# Side-chain swaps in a minibinder against an archaeal four-helix bundle protein

The target was a four-helix bundle protein from an archaeon.

Target sequence: MQDFKSLLIWKKSFELNKKIYKITKHFPEEEIYGLTSQIRRSSISISSNIAEGCGRKTNKDFSNFLHNSFGSLKELECQILISESLNYISKEELEKIQTEISELTAMIIGLIKKITRTSNS

Starting binder sequence: MSAARSARVYDEAIKLVLDIADELLKELNGRDGELDDELMEEFLALARAIQDEDPEKIAELLEELQ

Co-folded model of the target and the binder:
């Protein structure tokens, strides 16, 4: 891990992963190969890209992995919107997850700006 | 691999990757940011297999890691 901010973002992404696993556990069985699988994969991709970026030598590589995490966050948001539209989760559950996604997104963007501003490799 | 078997393999992989992540977080909290490199590599390998949608690779990793 590179620094405390990267560790905090990574820890927060796992908290989201666990929440996503819990809420999708009760999705209909017909979604096992569909939305359930897709949403869980997107959530894991967020944290794995942060961790992989932290192991990279250059800030450019780190930034690229952080951009991938941001893409996974957007994919996850789209998937939870679909889940609410299908009545698999409540509007209250959707709003809570959207808040967590927004907080993670802001932290990731802030980190990208920090490493891009200071690194002129 | 059948669709039903693939679904079970993915579910087991998700559970295991979350268990590994919990262990990594405990180490991080308990040792001022020190992480087990081997455990991190296990997390990344399993996460990559999930992202690649490769149920045969996931099944292989599940046998090796358990």
């Amino acid at each position: 891990m590179q620094d405390f901010k990267s560790l905090l973002i990574w820890k927060k992404s796992f908290e989201l992963n666990k929440k996503i696993y819990k809420i999708t556990k009760h999705f209909p069985e017909e979604e096992i190969y569909g939305l359930t699988s897709q949403i869980r994969r997107s959530s894991i991709s967020i944290s794995s890209n942060i961790a992989e970026g932290c192991g990279r030598k250059t800030n450019k590589d780190f930034s690229n992995f952080l951009h991938n995490s941001f893409g996974s966050l957007k994919e996850l948001e789209c998937q939870i919107l679909i889940s609410e539209s299908l009545n698999y989760i409540s509007k209250e559950e959707l709003e809570k997850i959207q808040t967590e996604i927004s907080e993670l997104t802001a932290m990731i963007i802030g980190l990208i700006k920090k490493i891009t501003r200071t690194s002129n490799s | 691999m059948s669709a039903a078997r693939s679904a079970r393999v993915y579910d087991e992989a998700i559970k295991l990757v979350l268990d590994i992540a919990d262990e990594l977080l405990k180490e991080l909290n308990g040792r001022d940011g020190e992480l087990d490199d081997e455990l991190m590599e296990e997390f990344l390998a399993l996460a990559r297999a999930i992202q690649d949608e490769d149920p045969e690779k996931i099944a292989e990793l599940l046998e090796e890691l358990q």

All structures and binding outcomes were estimated by computation, and none was measured.

## Round 1

The binder was modified by swapping Asp22 to Asn, Arg31 to Glu and Arg48 to Lys, and its predicted affinity fell. Asp22, in the first helix, had formed a salt bridge with target Lys18, whereas the neutral Asn rested against target Phe14. In the second helix, the shorter Lys48 lost the salt bridge that Arg had made with target Glu52. Loop position 31 had no lasting contact in either form. Lost charge pairing was a plausible cause, and the starting design remained the parent.

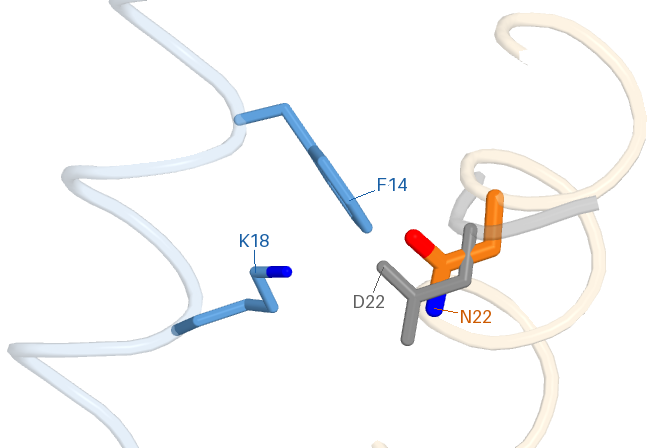
Binder Asp22 to Asn beside target Phe14 and Lys18, with the old side chain in gray, the new one in orange and target residues in blue. Each close-up shows one of several predicted models, with close polar atoms joined by dashes; the text goes by what most predictions agree on, which may be fewer bonds.

## Round 2

Leu24 to Ile and Gln51 to Thr were tried together, and modelled binding rose. Binder Ile24, in the first helix, lay against target Trp10 as Leu had, while Thr51, in the second, kept the contact with target Ser45. Both new side chains branch close to the backbone and may have fitted more snugly, but the unchanged partners left the gain unexplained. This variant became the parent.

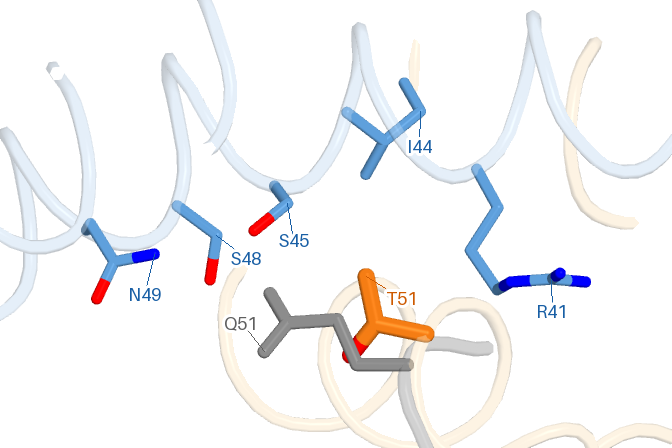
Binder Gln51 to Thr with target Arg41, Ile44, Ser45, Ser48 and Asn49.

## Round 3

Following the swap of Leu25 to Tyr, the complex was predicted to be more stable. Leu25, in the binder's first helix, had touched target Trp10, Lys11 and Phe14. Tyr stayed against Lys11 and Phe14 and reached Glu15, with which it formed a hydrogen bond. A ring tipped with a hydroxyl probably suited this patch, where aromatic and charged residues meet. The gain came despite losses elsewhere, including the salt bridge from binder Asp22 to target Lys18, and Tyr25 was carried forward.

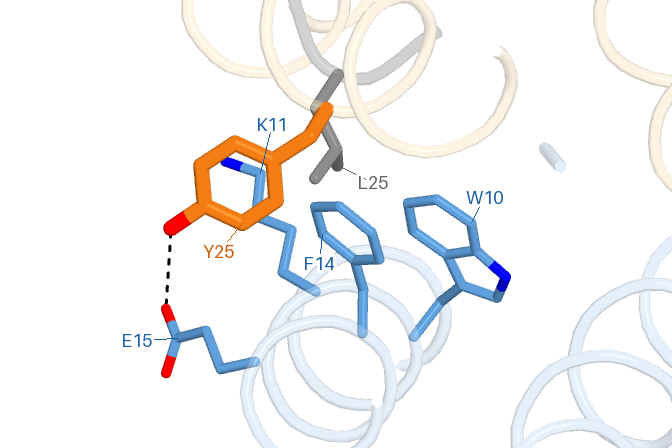
Binder Leu25 to Tyr with target Trp10, Lys11, Phe14 and Glu15.

## Round 4

Binding after the swaps Ala4 to Phe, Lys15 to Arg and Ala47 to Leu was predicted to be much weaker. Each enlarged residue made fuller contact: Phe4 with target Tyr33, Arg15 with target Tyr21, and Leu47, in the second helix, with target Ser48, including a backbone hydrogen bond. However, binder Ala21 and Leu28 left target Trp10, and binder Tyr25 lost its hydrogen bond to target Glu15. The added bulk may have shifted the binder on the target, and the parent was kept.

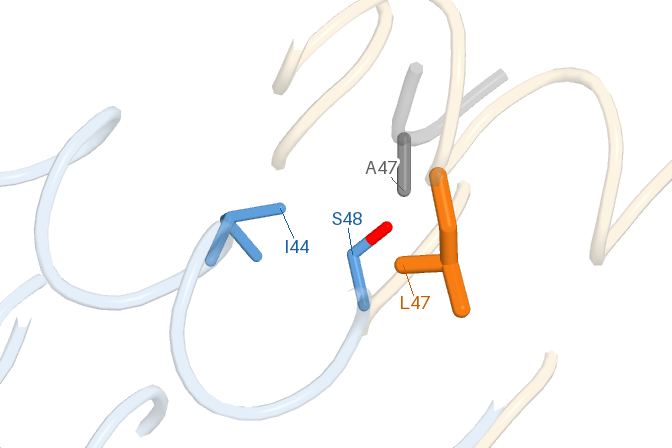
Binder Ala47 to Leu with target Ile44 and Ser48.

## Round 5

Set against the parent, the Ile50 to Val variant was expected to bind more weakly. Ile50, in the binder's second helix, had only grazed target Arg41, whereas Val packed against it. Binder Ile14 and Leu18 also regained contact with target Arg40 and Asn17, respectively. These gains did not explain the decline, although the missing methyl group may have mattered to the binder's own core. Ile50 was retained.

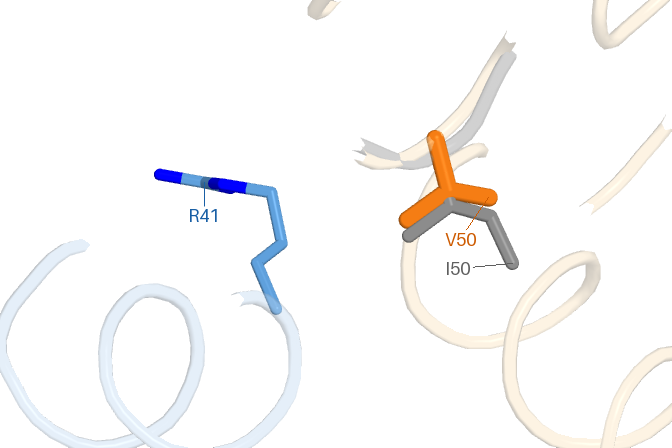
Binder Ile50 to Val with target Arg41.

## Round 6

The first helix was altered by swapping Ala3 to Asp, Leu18 to Val and Asp22 to Pro, and predicted affinity fell sharply. Asp3 touched target Tyr33 without the earlier backbone hydrogen bond. Leu18 had lain against target Phe14 and Tyr21, but the shorter Val only brushed Phe14 and Lys18. Pro22 still met Phe14, yet proline lacks the amide hydrogen needed within a helix. Further along, binder Tyr25 and Asn29 lost hydrogen bonds to target Glu15 and Lys11. Thinner packing and a distorted helix were both plausible causes, and the parent stood.

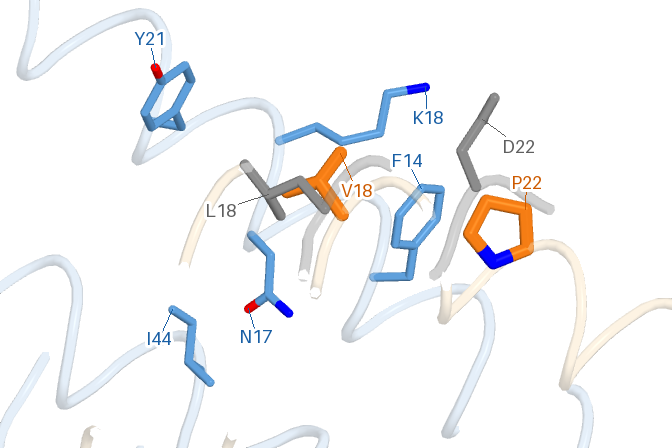
Binder Leu18 to Val and Asp22 to Pro with target Phe14, Asn17, Lys18, Tyr21 and Ile44.

## Round 7

When Ala7 to Met, Leu28 to Val and Phe43 to Trp were tried, modelled binding dropped steeply. Met7 kept the contact with target Tyr33. Leu28, late in the first helix, had covered target Leu7, Trp10 and Lys11, but Val reached only Lys11. Trp43 retained the partners of Phe, namely target Trp10, Ser47, Ser48 and Ala51, while binder Met40 and Leu44 came away from Ala51. The larger ring may have crowded its neighbours as Val left nonpolar surface uncovered. None of the swaps was kept.

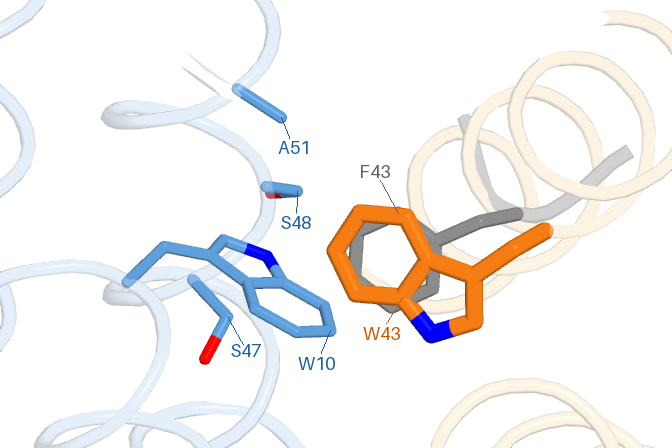
Binder Phe43 to Trp with target Trp10, Ser47, Ser48 and Ala51.

## Round 8

Following the swaps Asp22 to Phe, Gly33 to Asn and Phe43 to Ile, the computed complex was far less stable. The binder could not be placed reliably, so its new contacts were unknown. In the parent, Asp22 had touched target Phe14, loop residue Gly33 had skimmed target Leu7, and Phe43 had sat against target Trp10, Ser47, Ser48 and Ala51. Losing that flat ring, adding bulk at position 22 or stiffening the loop could each have contributed. The parent was unchanged.

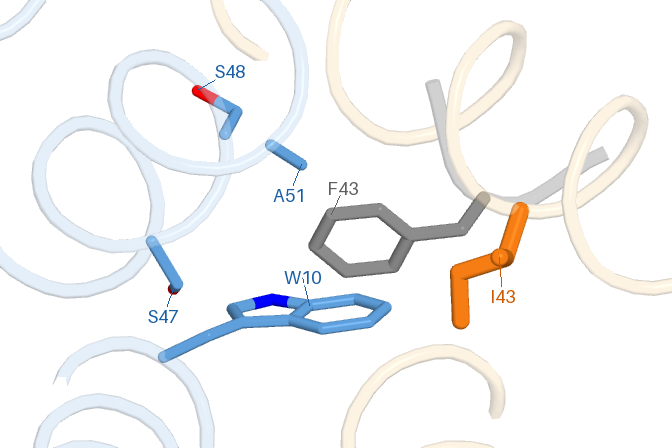
Binder Phe43 to Ile with target Trp10, Ser47, Ser48 and Ala51.

## Round 9

Binding after the swaps Ala21 to Gly, Asp22 to Ser and Lys26 to Asp was predicted to be stronger. All lay in the first helix. Gly21 made only light contact with target Trp10 and Phe14, against which Ala had packed. Ser22 remained on Phe14, and position 26 did not engage the target. Binder Leu18 regained target Asn17, although binder Phe43 lost target Ser48 and Ala51. Smaller residues may have let the helix settle around the target's rings, but no swap could be credited alone. The variant became the parent.

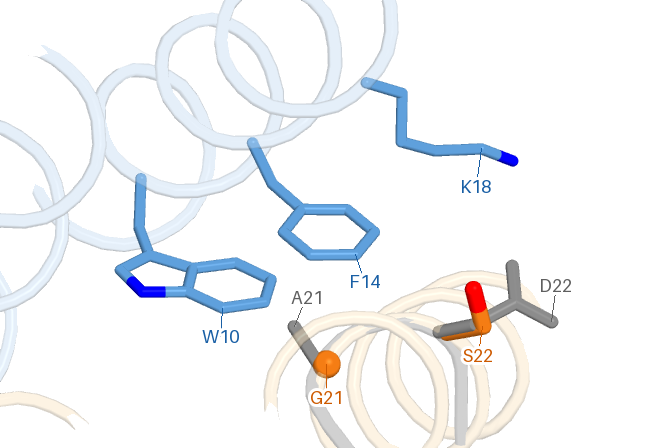
Binder Ala21 to Gly and Asp22 to Ser with target Trp10, Phe14 and Lys18.

## Round 10

The Leu28 to Ile variant and the parent were expected to bind about equally. Binder Ile28 covered target Leu7, Trp10 and Lys11 just as Leu had. Since the shorter Val had reached only Lys11, the size of this nonpolar side chain appeared to matter more than its branching. Leu28 stayed.

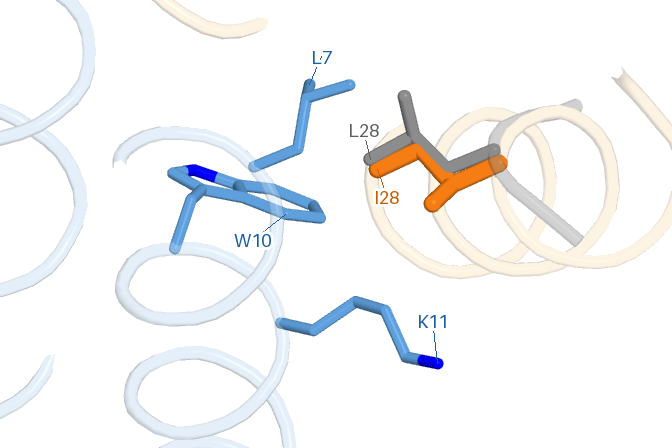
Binder Leu28 to Ile with target Leu7, Trp10 and Lys11.

## Round 11

The binder was changed by swapping Ala4 to Met and Ala47 to Ile, and its predicted affinity fell substantially. Met4 gained a backbone hydrogen bond to target Tyr33, and Ile47 pressed on target Ile44 and Ser48, which Ala had scarcely reached. Nearby, binder Phe43 lost target Ser47 and binder Leu44 lost target Ala51. As in round 4, a large residue at position 47 may have propped the helices apart, although position 4 had also grown on both occasions. The parent was retained.

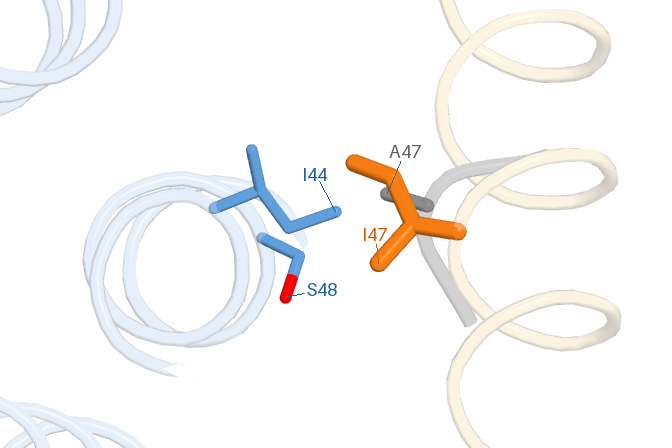
Binder Ala47 to Ile with target Ile44 and Ser48.

## Round 12

Ser6 to Arg, Val17 to Phe and Ile58 to Ala were tried next, and binding rose in the model. Val17, midway along the first helix, had made only marginal contact with target Phe14 and Ile44, whereas Phe packed against target Asn17 and Ile44. Binder Ile14 gained target Arg40 and Ile44, and binder Asp11 formed a hydrogen bond with target Tyr21, though some contacts elsewhere lapsed. Neither position 6 nor position 58, in the third helix, held on to the target. A ring filling spare room was therefore the likeliest explanation, though it was not tested alone. All three swaps entered the parent.

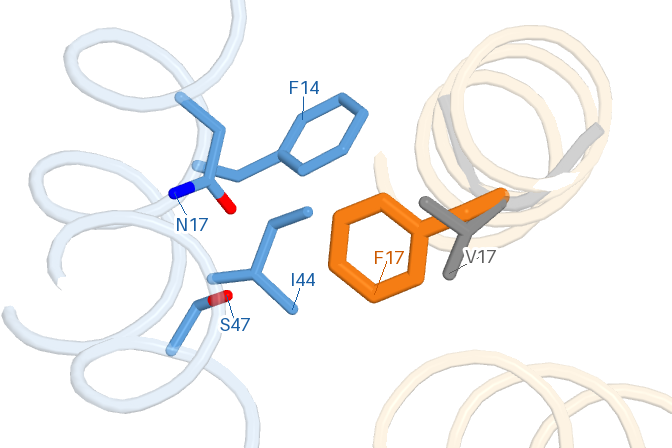
Binder Val17 to Phe with target Phe14, Asn17, Ile44 and Ser47.

## Round 13

Following the swaps Ala3 to Arg, Glu34 to Val and Asp37 to Pro, predicted stability of the complex was about the same. Arg3 still lay on target Tyr33 but lacked the backbone hydrogen bond, and binder Leu28 lost target Lys11. Val34, in the loop, and Pro37, early in the second helix, stayed clear of the target like their predecessors. Proline is generally easier to accommodate near the start of a helix, which may explain its tolerance here. The parent was kept.

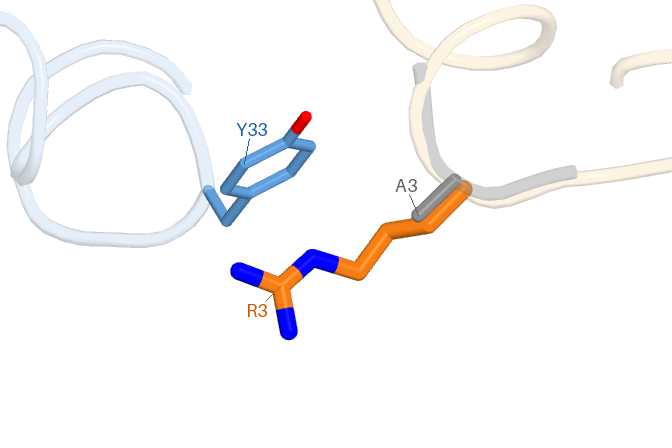
Binder Ala3 to Arg with target Tyr33.

## Round 14

Modelled binding after the swaps Ala3 to Leu, Lys15 to Gln and Asp32 to Ser was essentially unchanged. Leu3 touched target Tyr33 without the backbone hydrogen bond, and loop position 32 remained out of contact. Binder Gln15 rested on target Tyr21 as Lys had, suggesting that this contact relied on the side chain's length more than its charge. The swaps were not adopted.

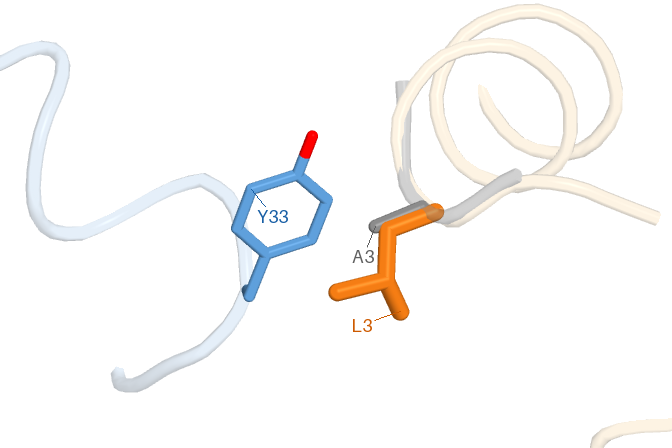
Binder Ala3 to Leu with target Tyr33.

## Round 15

The variant carrying Ala3 to Leu, Ala4 to Pro and Asp52 to Ala was predicted to bind about as well as the parent. This time Leu3 preserved both the packing and the backbone hydrogen bond with target Tyr33. Pro4 only grazed that residue, as Ala had, and binder position 52 had no persistent partner. Similar outcomes with and without the hydrogen bond suggested that it contributed little. The parent stood.

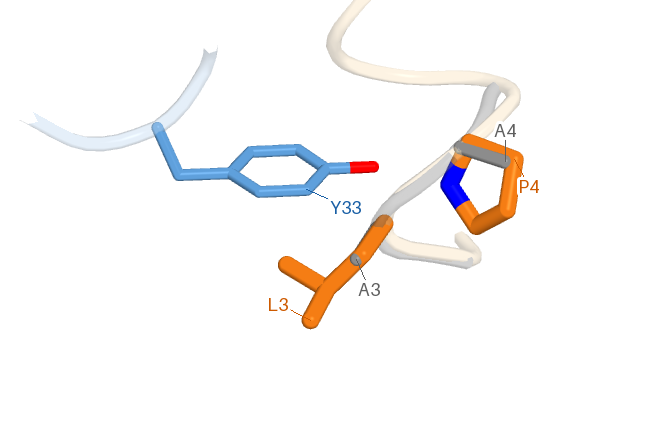
Binder Ala3 to Leu and Ala4 to Pro with target Tyr33.

## Round 16

The binder was modified by swapping Lys15 to Gln and Leu28 to Ile, and its predicted affinity held steady. Gln15 kept target Tyr21, while Ile28 kept target Leu7, Trp10 and Lys11. Both swaps apparently preserved the surface that the binder presented, in agreement with their earlier appearances. Neither was carried forward.

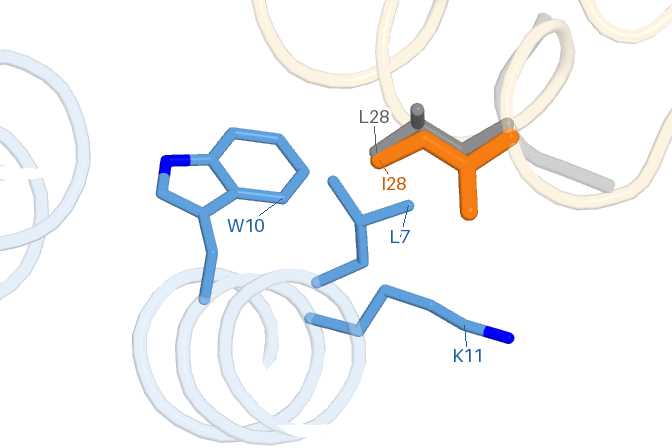
Binder Leu28 to Ile with target Leu7, Trp10 and Lys11.

## Round 17

Phe17 to Trp, Ser22 to Asp and Arg48 to Lys were tried together, and modelled binding stayed roughly level. Trp17 added target Phe14 to the contacts with Asn17 and Ile44, while binder Leu18 lost Asn17. Asp22 restored the salt bridge with target Lys18, but Lys48 again failed to pair with target Glu52. Gains and losses may have cancelled, so the swaps were not necessarily neutral individually. The parent was retained.

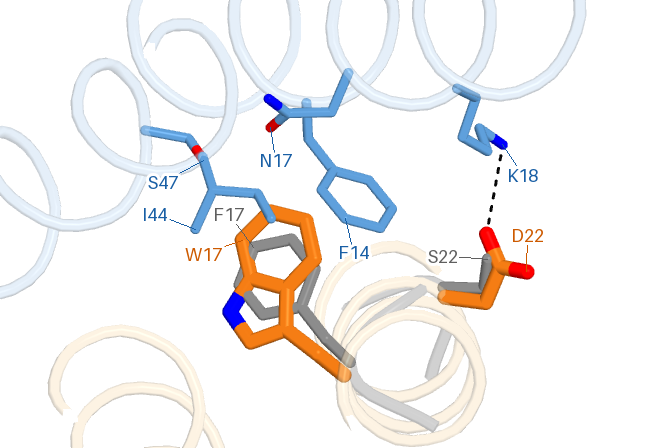
Binder Phe17 to Trp and Ser22 to Asp with target Phe14, Asn17, Lys18, Ile44 and Ser47.

## Round 18

Following the swaps Ala4 to Pro and Leu28 to Ile, the complex was predicted to be about equally stable. Pro4 remained at the fringe of target Tyr33, and Ile28 again covered target Leu7, Trp10 and Lys11. Lying in the binder's first helical turn, the proline probably disturbed little. The parent was unchanged.

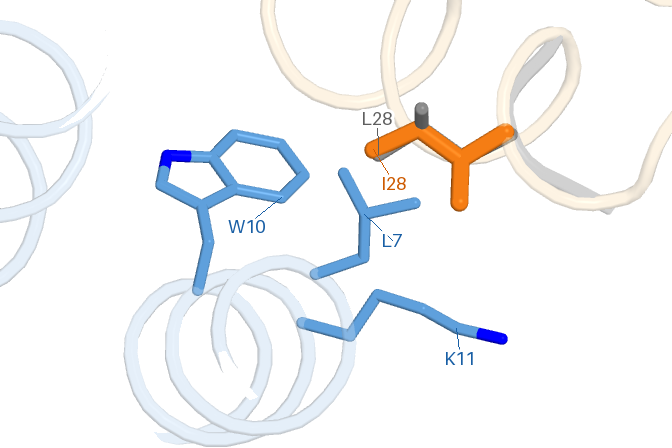
Binder Leu28 to Ile with target Leu7, Trp10 and Lys11.

## The final design and the preferences of the target

The best design was the parent established in round 12. It carried Ser6 to Arg, Val17 to Phe, Ala21 to Gly, Asp22 to Ser, Leu24 to Ile, Leu25 to Tyr, Lys26 to Asp, Gln51 to Thr and Ile58 to Ala. It was predicted to bind far better than the starting design, with a confidently modelled interface.

Final binder sequence: MSAARRARVYDEAIKLFLDIGSEIYDELNGRDGELDDELMEEFLALARAITDEDPEKAAELLEELQ

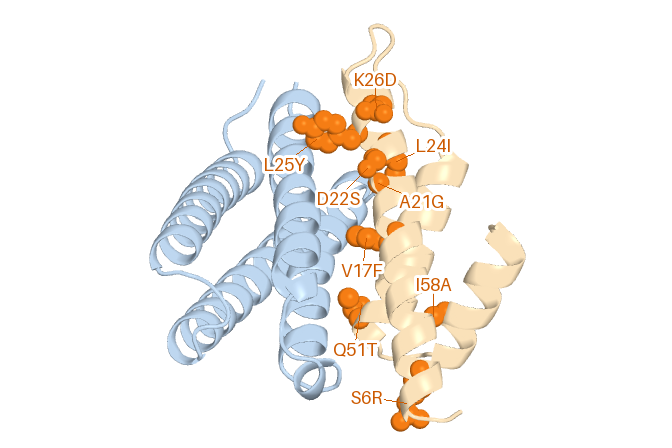
The whole final complex, with the target in pale blue, the binder in pale orange and side chains that differ from the start as orange spheres.

The predictions favored nonpolar cover for the target's Trp10, Phe14, Tyr21 and Ile44, supplied by binder Ile14, Phe17, Leu18, Ile24, Leu28 and Phe43. Position 17 suited an aromatic ring, position 28 accepted Leu or Ile, and Ile was preferred to Val at position 50. The clearest single gain was Tyr25, which combined packing on target Phe14 with a hydrogen bond to target Glu15.

Around this core, the favored design paired binder Asp11, Arg48 and Glu53 with target Arg40, Glu52 and Arg41, respectively, and binder Asn29 with target Lys11. Lys did not reproduce the bridge made by Arg48, while the bridge to target Lys18 appeared dispensable. Small residues were favored at binder positions 21, 22 and 47, whereas positions 3 and 15 tolerated some variety.

On the evidence of combined swaps, the predictions argued against enlarging Ala47 and Ala4 together, shortening Leu18 or Leu28, replacing Phe43, or placing Pro or Phe at position 22. Added contact alone did not ensure better predicted binding, and extra bulk appeared to help only where the target left room for it.